The target is a DUF59 domain-containing protein from Micrococcales.

Target sequence: MTPPRTTAEPAGDERMRQLQAARDALSYVFDPELEVDLVNLGLVYGIEHDADGTIVLTLTLTTPECPLTHRIEQDIDFHLKHVVPAYRISWVWIPRWHEGLITEEGRDMLLTAGYRVSVRKFGL

Starting binder sequence: SKYISPEAREQVREVLRAVREALKNGATEETADAALEAFQAIDFGNNAQLKRIKRRVEKRRKAPPPEVFLLYLAKLAKIILR

Co-folded model of the target and the binder:
């Protein structure tokens, strides 16, 4: 017999607070090469609770060949370990990241830093 | 950014110095608020990107702990100074 699901599934308001708190925390975690946060680069594909109530961060990188995951994981831990009760990271490479996923804020930051940013529009 | 005035650039350097000192001494709500106020006082002219950045920074002030906010502001200052 599994334990009652109420202890593994936070109340509805608490569940939404945890997801928002995790997303907010990720907006302070920077890609070490581009120096823009994971949320504004479009590197956060999803934030959801799993069946055990653990927050699953579905993340990607701008280049799958660059093994910066350990540095990013350390920064995530700094920002999340006291914000949510439990989390884990699921690194994914499909769908492939592209510059169109960068938010307006991310574009503002990249342009301010002197990077060029191009966006391909669907149907063009 | 190469499109801010020398005066604004020096003000950003001053904010960065104040942020680093606050982090060294132990960040507080008061030092985070003071750093935000100093950053918000900088006139970036007609730079639309920086005007939007300023609004977003102000909206974000209270959500994180002061240390996290100050680290974020230091990062933004460095980006602006590139």
């Amino acid at each position: 017999m599994t334990p009652p699901r109420t202890t593994a599934e936070p109340a509805g308001d608490e569940r939404m607070r945890q997801l928002q708190a995790a997303r907010d925390a990720l907006s302070y975690v920077f890609d070490p090469e581009l120096e823009v946060d994971l949320v504004n680069l479009g590197l956060v594909y999803g934030i959801e609770h799993d069946a055990d109530g653990t927050i699953v961060l579905t993340l990607t990188l701008t280049t799958p060949e660059c093994p910066l995951t350990h540095r990013i994981e350390q920064d995530i831990d700094f920002h999340l370990k006291h914000v949510v009760p439990a989390y884990r990271i699921s690194w994914v490479w499909i769908p492939r990241w592209h510059e169109g996923l960068i938010t307006e804020e991310g574009r503002d930051m990249l342009l301010t830093a002197g990077y060029r940013v191009s966006v391909r529009k669907f149907g063009l | 950014s190469k499109y801010i005035s020398p005066e604004a650039r020096e003000q950003v350097r001053e904010v960065l110095r104040a942020v680093r000192e606050a982090l060294k001494n132990g960040a507080t709500e008061e030092t985070a608020d003071a750093a935000l106020e100093a950053f918000q006082a900088i006139d970036f002219g007609n730079n639309a990107q920086l005007k939007r950045i300023k609004r977003r920074v102000e909206k974000r002030r209270k959500a994180p702990p002061p240390e996290v906010f100050l680290l974020y502001l230091a990062k933004l200052a460095k980006i602006i100074l590139r």

All structures and effects on binding described here are a model's computed estimates, not measurements.

## Variant 1: I53K and K75H

Predicted verdict on I53K with K75H: a large loss against the starting design, which is the first baseline. Binder I53 rests against target D108 from helix 3, and K75 against target F30 and E35 from helix 4. The variant has no reliable pose, so neither replacement can be singled out.

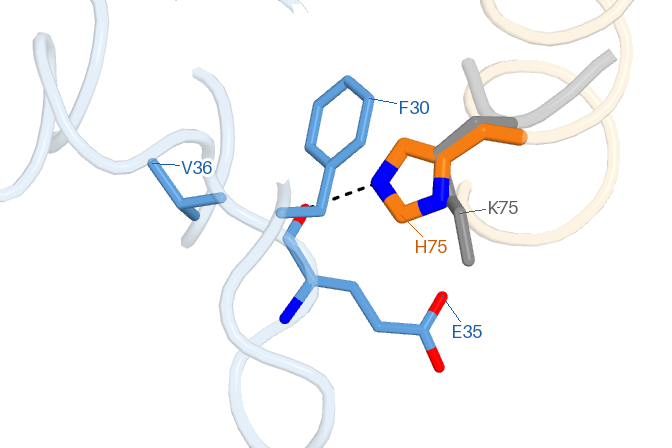
K75H near target F30, E35 and V36, with the old side chain gray, the new one orange and target residues blue. These views use one predicted model apiece and draw its polar contacts as dashes; the text counts only contacts that most of the models share.

## Variant 2: I79L and I80S

In complex with the target, the I79L/I80S variant is predicted to bind less favorably than the baseline. On helix 4, I79 touches target E35, T112 and A113, whereas L79 keeps only A113. Serine, small and polar, gives up the packing of I80 on target T112. Helix 3 also sheds contacts with target E104 and D108, and new contacts elsewhere apparently do not compensate.

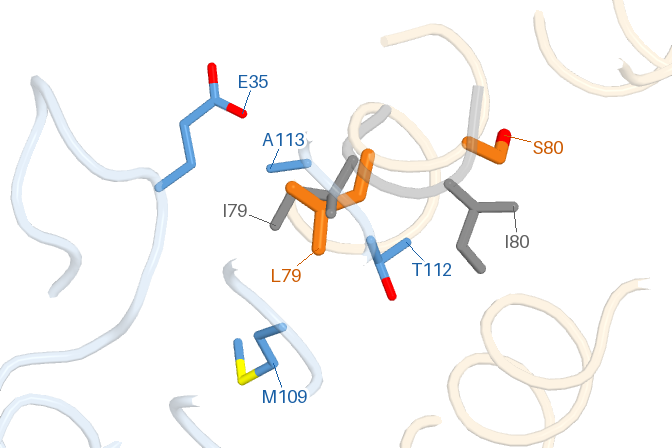
I79L and I80S near target E35, T112 and A113.

## Variant 3: Q49Y and L76R

The Q49Y/L76R variant is predicted to be much the weaker binder. Q49, on helix 3, lies against target D108, while L76, on helix 4, has no stable target contact. Added bulk or a poorly accommodated charge could be responsible, but no dependable pose emerges to show which.

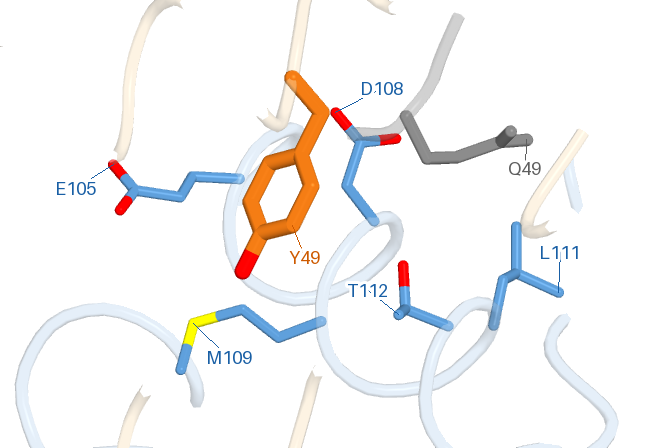
Q49Y near target D108, L111 and T112.

## Variant 4: R60Q and Y72L

R60Q and Y72L are predicted to make the binder bind far worse. R60, on helix 3, forms a salt bridge with target E105, and Y72, on helix 4, packs against the rings of target Y28 and F30. The variant removes both a charge and an aromatic face, and its placement becomes uncertain.

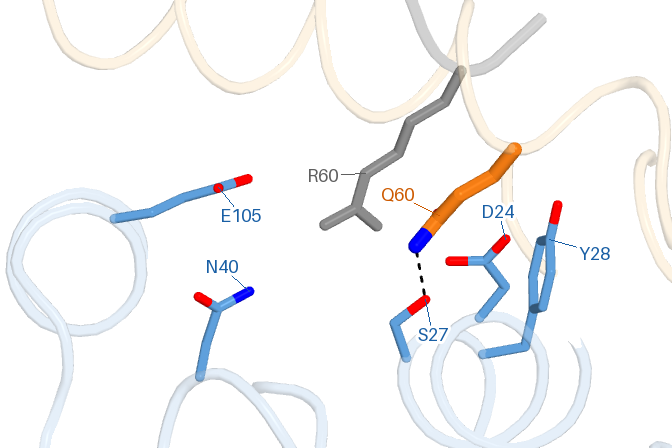
R60Q near target S27, Y28 and E105.

## Variant 5: R56L and Y72F

For R56L with Y72F, the computed verdict is a large loss. R56, on helix 3, bridges to target E104 and D108, which leucine cannot do. Phenylalanine keeps the ring of Y72 but lacks its hydroxyl. With no credible pose, the two effects remain inseparable.

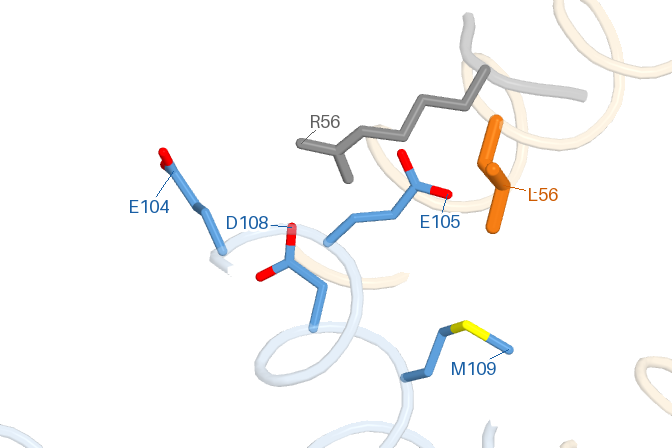
R56L near target E104, E105 and D108.

## Variant 6: R52N and R60L

In the modelled complex, the R52N/R60L variant binds much less favorably than the baseline. On helix 3, R52 pairs with target E104 and D108, and R60 with target E105. Removing two positive charges opposite this acidic patch plausibly explains why the model finds no convincing pose.

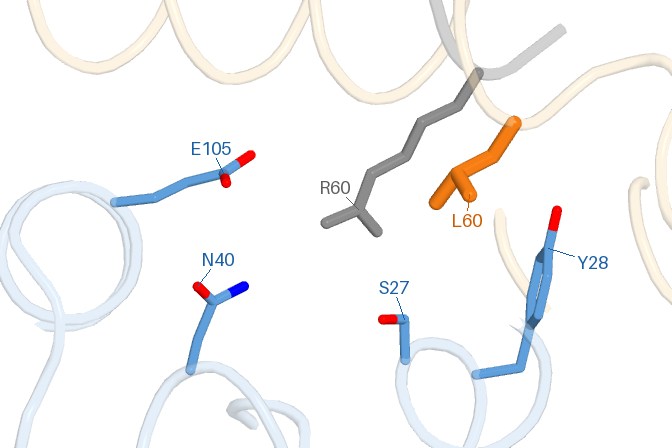
R60L near target S27, Y28 and E105.

## Variant 7: Q49N and V68I

The Q49N/V68I variant is the stronger predicted binder and becomes the baseline. The shorter N49 still touches target D108. On helix 4, isoleucine retains valine's contacts with target Y28 and H79 and also reaches F78. Fuller packing against these rings is a likely explanation, although the replacements are not tested separately.

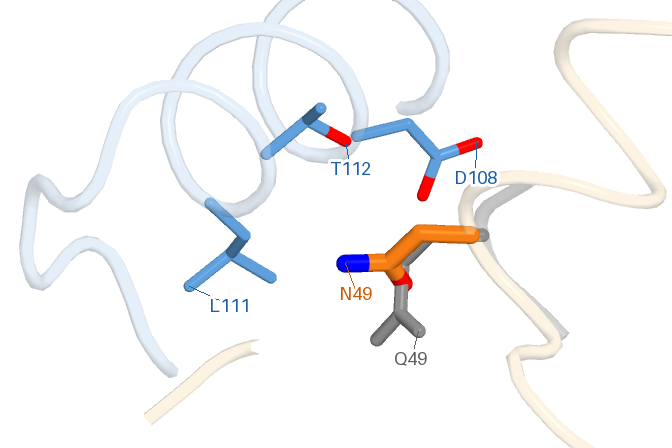
Q49N near target D108, L111 and T112.

## Variant 8: R56A and I68F

R56A and I68F leave predicted binding about the same, and the baseline stands. Alanine loses the salt bridges R56 now makes to target E105 and D108, but still touches E105. F68 meets the same target rings as I68. Binder R60 gains a salt bridge to target D37 and a backbone hydrogen bond with Y28, which may offset the loss.

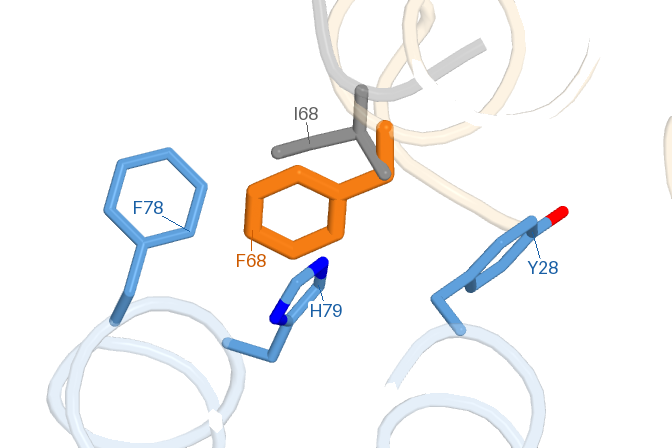
I68F near target Y28, F78 and H79.

## Variant 9: K2M and I80S

Modelled verdict on K2M with I80S: a large loss. Position 2, in the binder's N-terminal loop, only grazes the target with either side chain. S80 again loses target T112, and I53 parts from target D108 and M109. Both I80S variants fare poorly, suggesting that position 80 needs nonpolar bulk.

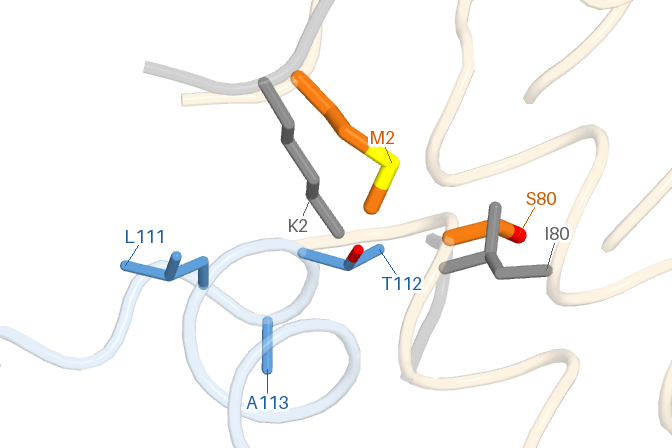
K2M and I80S near target L111, T112 and A113.

## Variant 10: L50Y and R52E

The L50Y/R52E variant is computed to bind about as favorably as the baseline, which is retained. On helix 3, L50 merely brushes target T112, while Y50 packs against target Y115. Reversing the charge at 52 trades a salt bridge with target D108 for contact with L111. The pose shifts and binder R60 pairs with D108 instead, which may explain the tolerance.

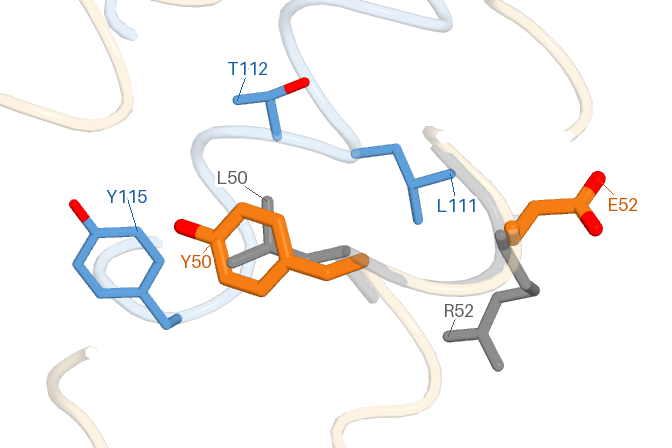
R52E and L50Y near target L111, T112 and Y115, with the old binder laid onto the new pose.

## Variant 11: R56L and I68Y

The R56L/I68Y variant is expected to be a far weaker binder. L56 packs against target E105 and M109 but forms no salt bridges. Y68 hydrogen-bonds to the backbone of target F78 yet loses contact with Y28. Since R56A with I68F is tolerated, lost charge alone is an inadequate explanation; leucine's shape or tyrosine's hydroxyl may fit poorly.

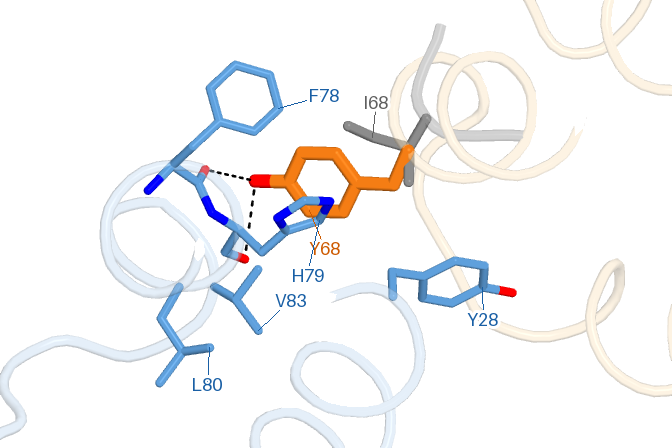
I68Y near target Y28, F78 and H79.

## Variant 12: L71D and L76F

L71D and L76F make modelled binding far worse. On helix 4, L71 packs against target F78, whereas aspartate brings a negative charge close to target D75. F76 keeps leucine's contact with target M109 and adds F30, but helix 3 loses contacts with target D108. Repulsion in place of nonpolar packing probably contributes.

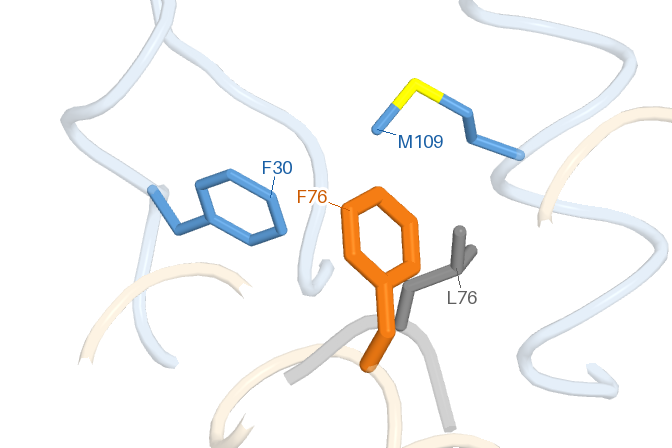
L76F near target F30 and M109.

## Variant 13: L71M and I79L

The predicted verdict on L71M with I79L is a gain, and both enter the baseline. Flexible, nonpolar M71 preserves the contact with target F78. L79 exchanges target E35 for M109, a better match for a hydrocarbon, while keeping T112 and A113. Binder L50 also settles against T112. The earlier loss with I79L may therefore reflect its partner, I80S.

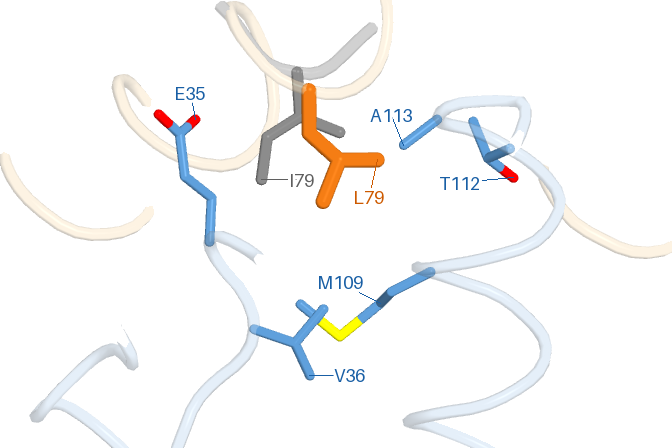
I79L near target E35, M109, T112 and A113.

## Variant 14: R56H and R60I

In the predicted complex, the R56H/R60I variant binds far less favorably than the baseline. R56 pairs with target D108, and R60 with target E105 while leaning on Y28. Neither shorter, largely uncharged substitute is likely to reproduce these salt bridges, and no reliable pose remains.

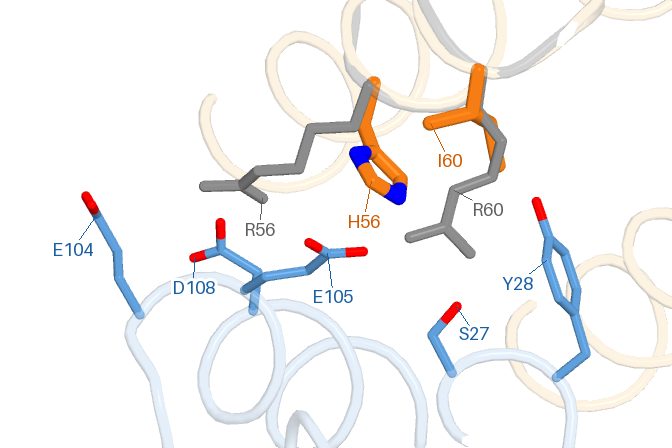
R56H and R60I near target Y28, E105 and D108, with the variant laid onto the earlier pose.

## Variant 15: R56E and P64L

The R56E/P64L variant is much the weaker binder by prediction. Glutamate puts a negative charge where R56 faces target E105 and D108. Leucine replaces the rigid loop proline that rests on target Y28. Repulsion and a looser loop are both plausible causes, but the pose is too uncertain to tell.

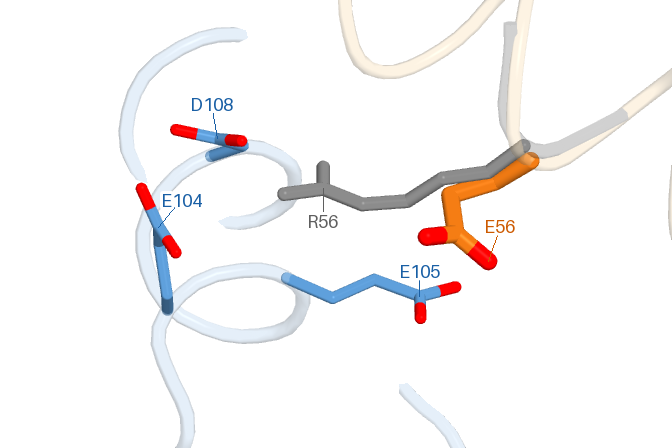
R56E near target E104, E105 and D108, with the variant laid onto the earlier pose.

## Variant 16: N49M and R82K

N49M and R82K make no real difference to computed binding and are not carried forward. M49 extends beyond target D108 to L111 and T112. At the binder's C-terminus, K82 keeps arginine's salt bridge to target E35 and adds contact with A113. Binder L50 and R52 lose packing, perhaps cancelling these additions.

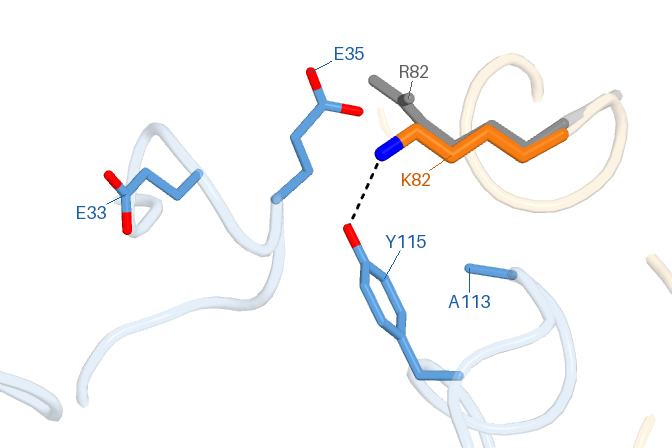
R82K near target E35, A113 and Y115.

## Variant 17: Y3N and N49Q

Computed verdict on Y3N with N49Q: a gain, giving a new baseline. Neither residue at loop position 3 holds a target contact. The restored, longer Q49 touches target L111 as well as D108. That reach may help, but M49 also reaches L111 without a net gain, so the contacts explain the result only partly.

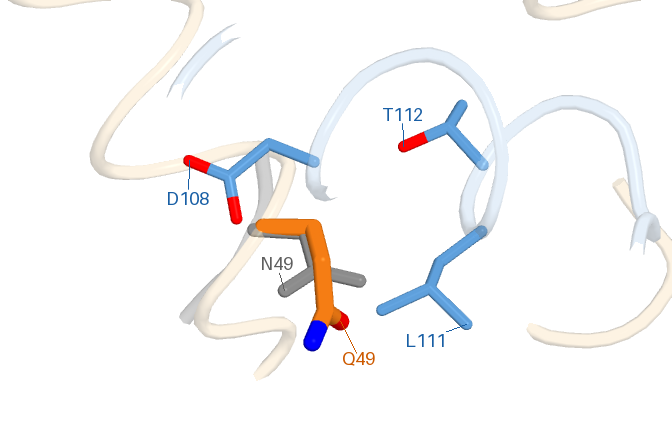
N49Q near target D108, L111 and T112.

## Variant 18: Y72F and K75G

The Y72F/K75G variant is predicted to bind far less favorably than the baseline. F72 preserves the contacts with target Y28 and F30. Glycine removes the K75 side chain that lies against F30 and may destabilize helix 4. This points toward K75G, although both Y72F variants lose heavily, so the hydroxyl may matter too.

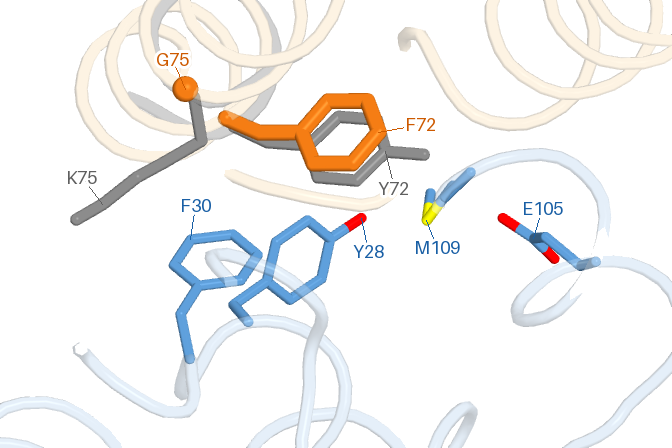
Y72F and K75G near target Y28 and F30.

## What the target favors

The best design is variant 17, which carries Y3N, V68I, L71M and I79L. It has a confidently modelled interface and is predicted to bind far better than the start.

Final binder sequence: SKNISPEAREQVREVLRAVREALKNGATEETADAALEAFQAIDFGNNAQLKRIKRRVEKRRKAPPPEIFLMYLAKLAKLILR

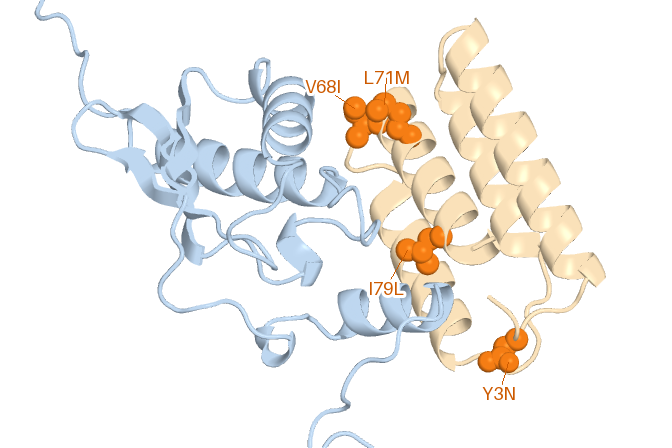
The final complex, with the target pale blue, the binder pale orange and side chains that differ from the start as orange spheres.

The predictions favor a binder that combines packing with charge complementarity, though paired replacements leave individual contributions uncertain. Binder P64, I68, M71, Y72 and K75 cover the target's rings at Y28, F30, F78 and H79. Medium-sized nonpolar side chains suit 68 and 71, while tyrosine at 72 and lysine at 75 are best retained. Binder L50, I53, L79 and I80 supply aliphatic packing around target M109, T112 and A113. Glutamine suits 49, and arginine or lysine suits 82.

Opposite target E104, E105 and D108, the predictions favor arginines at binder positions 52, 56 and 60. Every variant lacking R60 loses its pose, whereas R52 and R56 can each be replaced in one combination without a net predicted cost. Best avoided are acidic residues at 56 or 71, serine at 80, glycine at 75, and removing two of these arginines at once.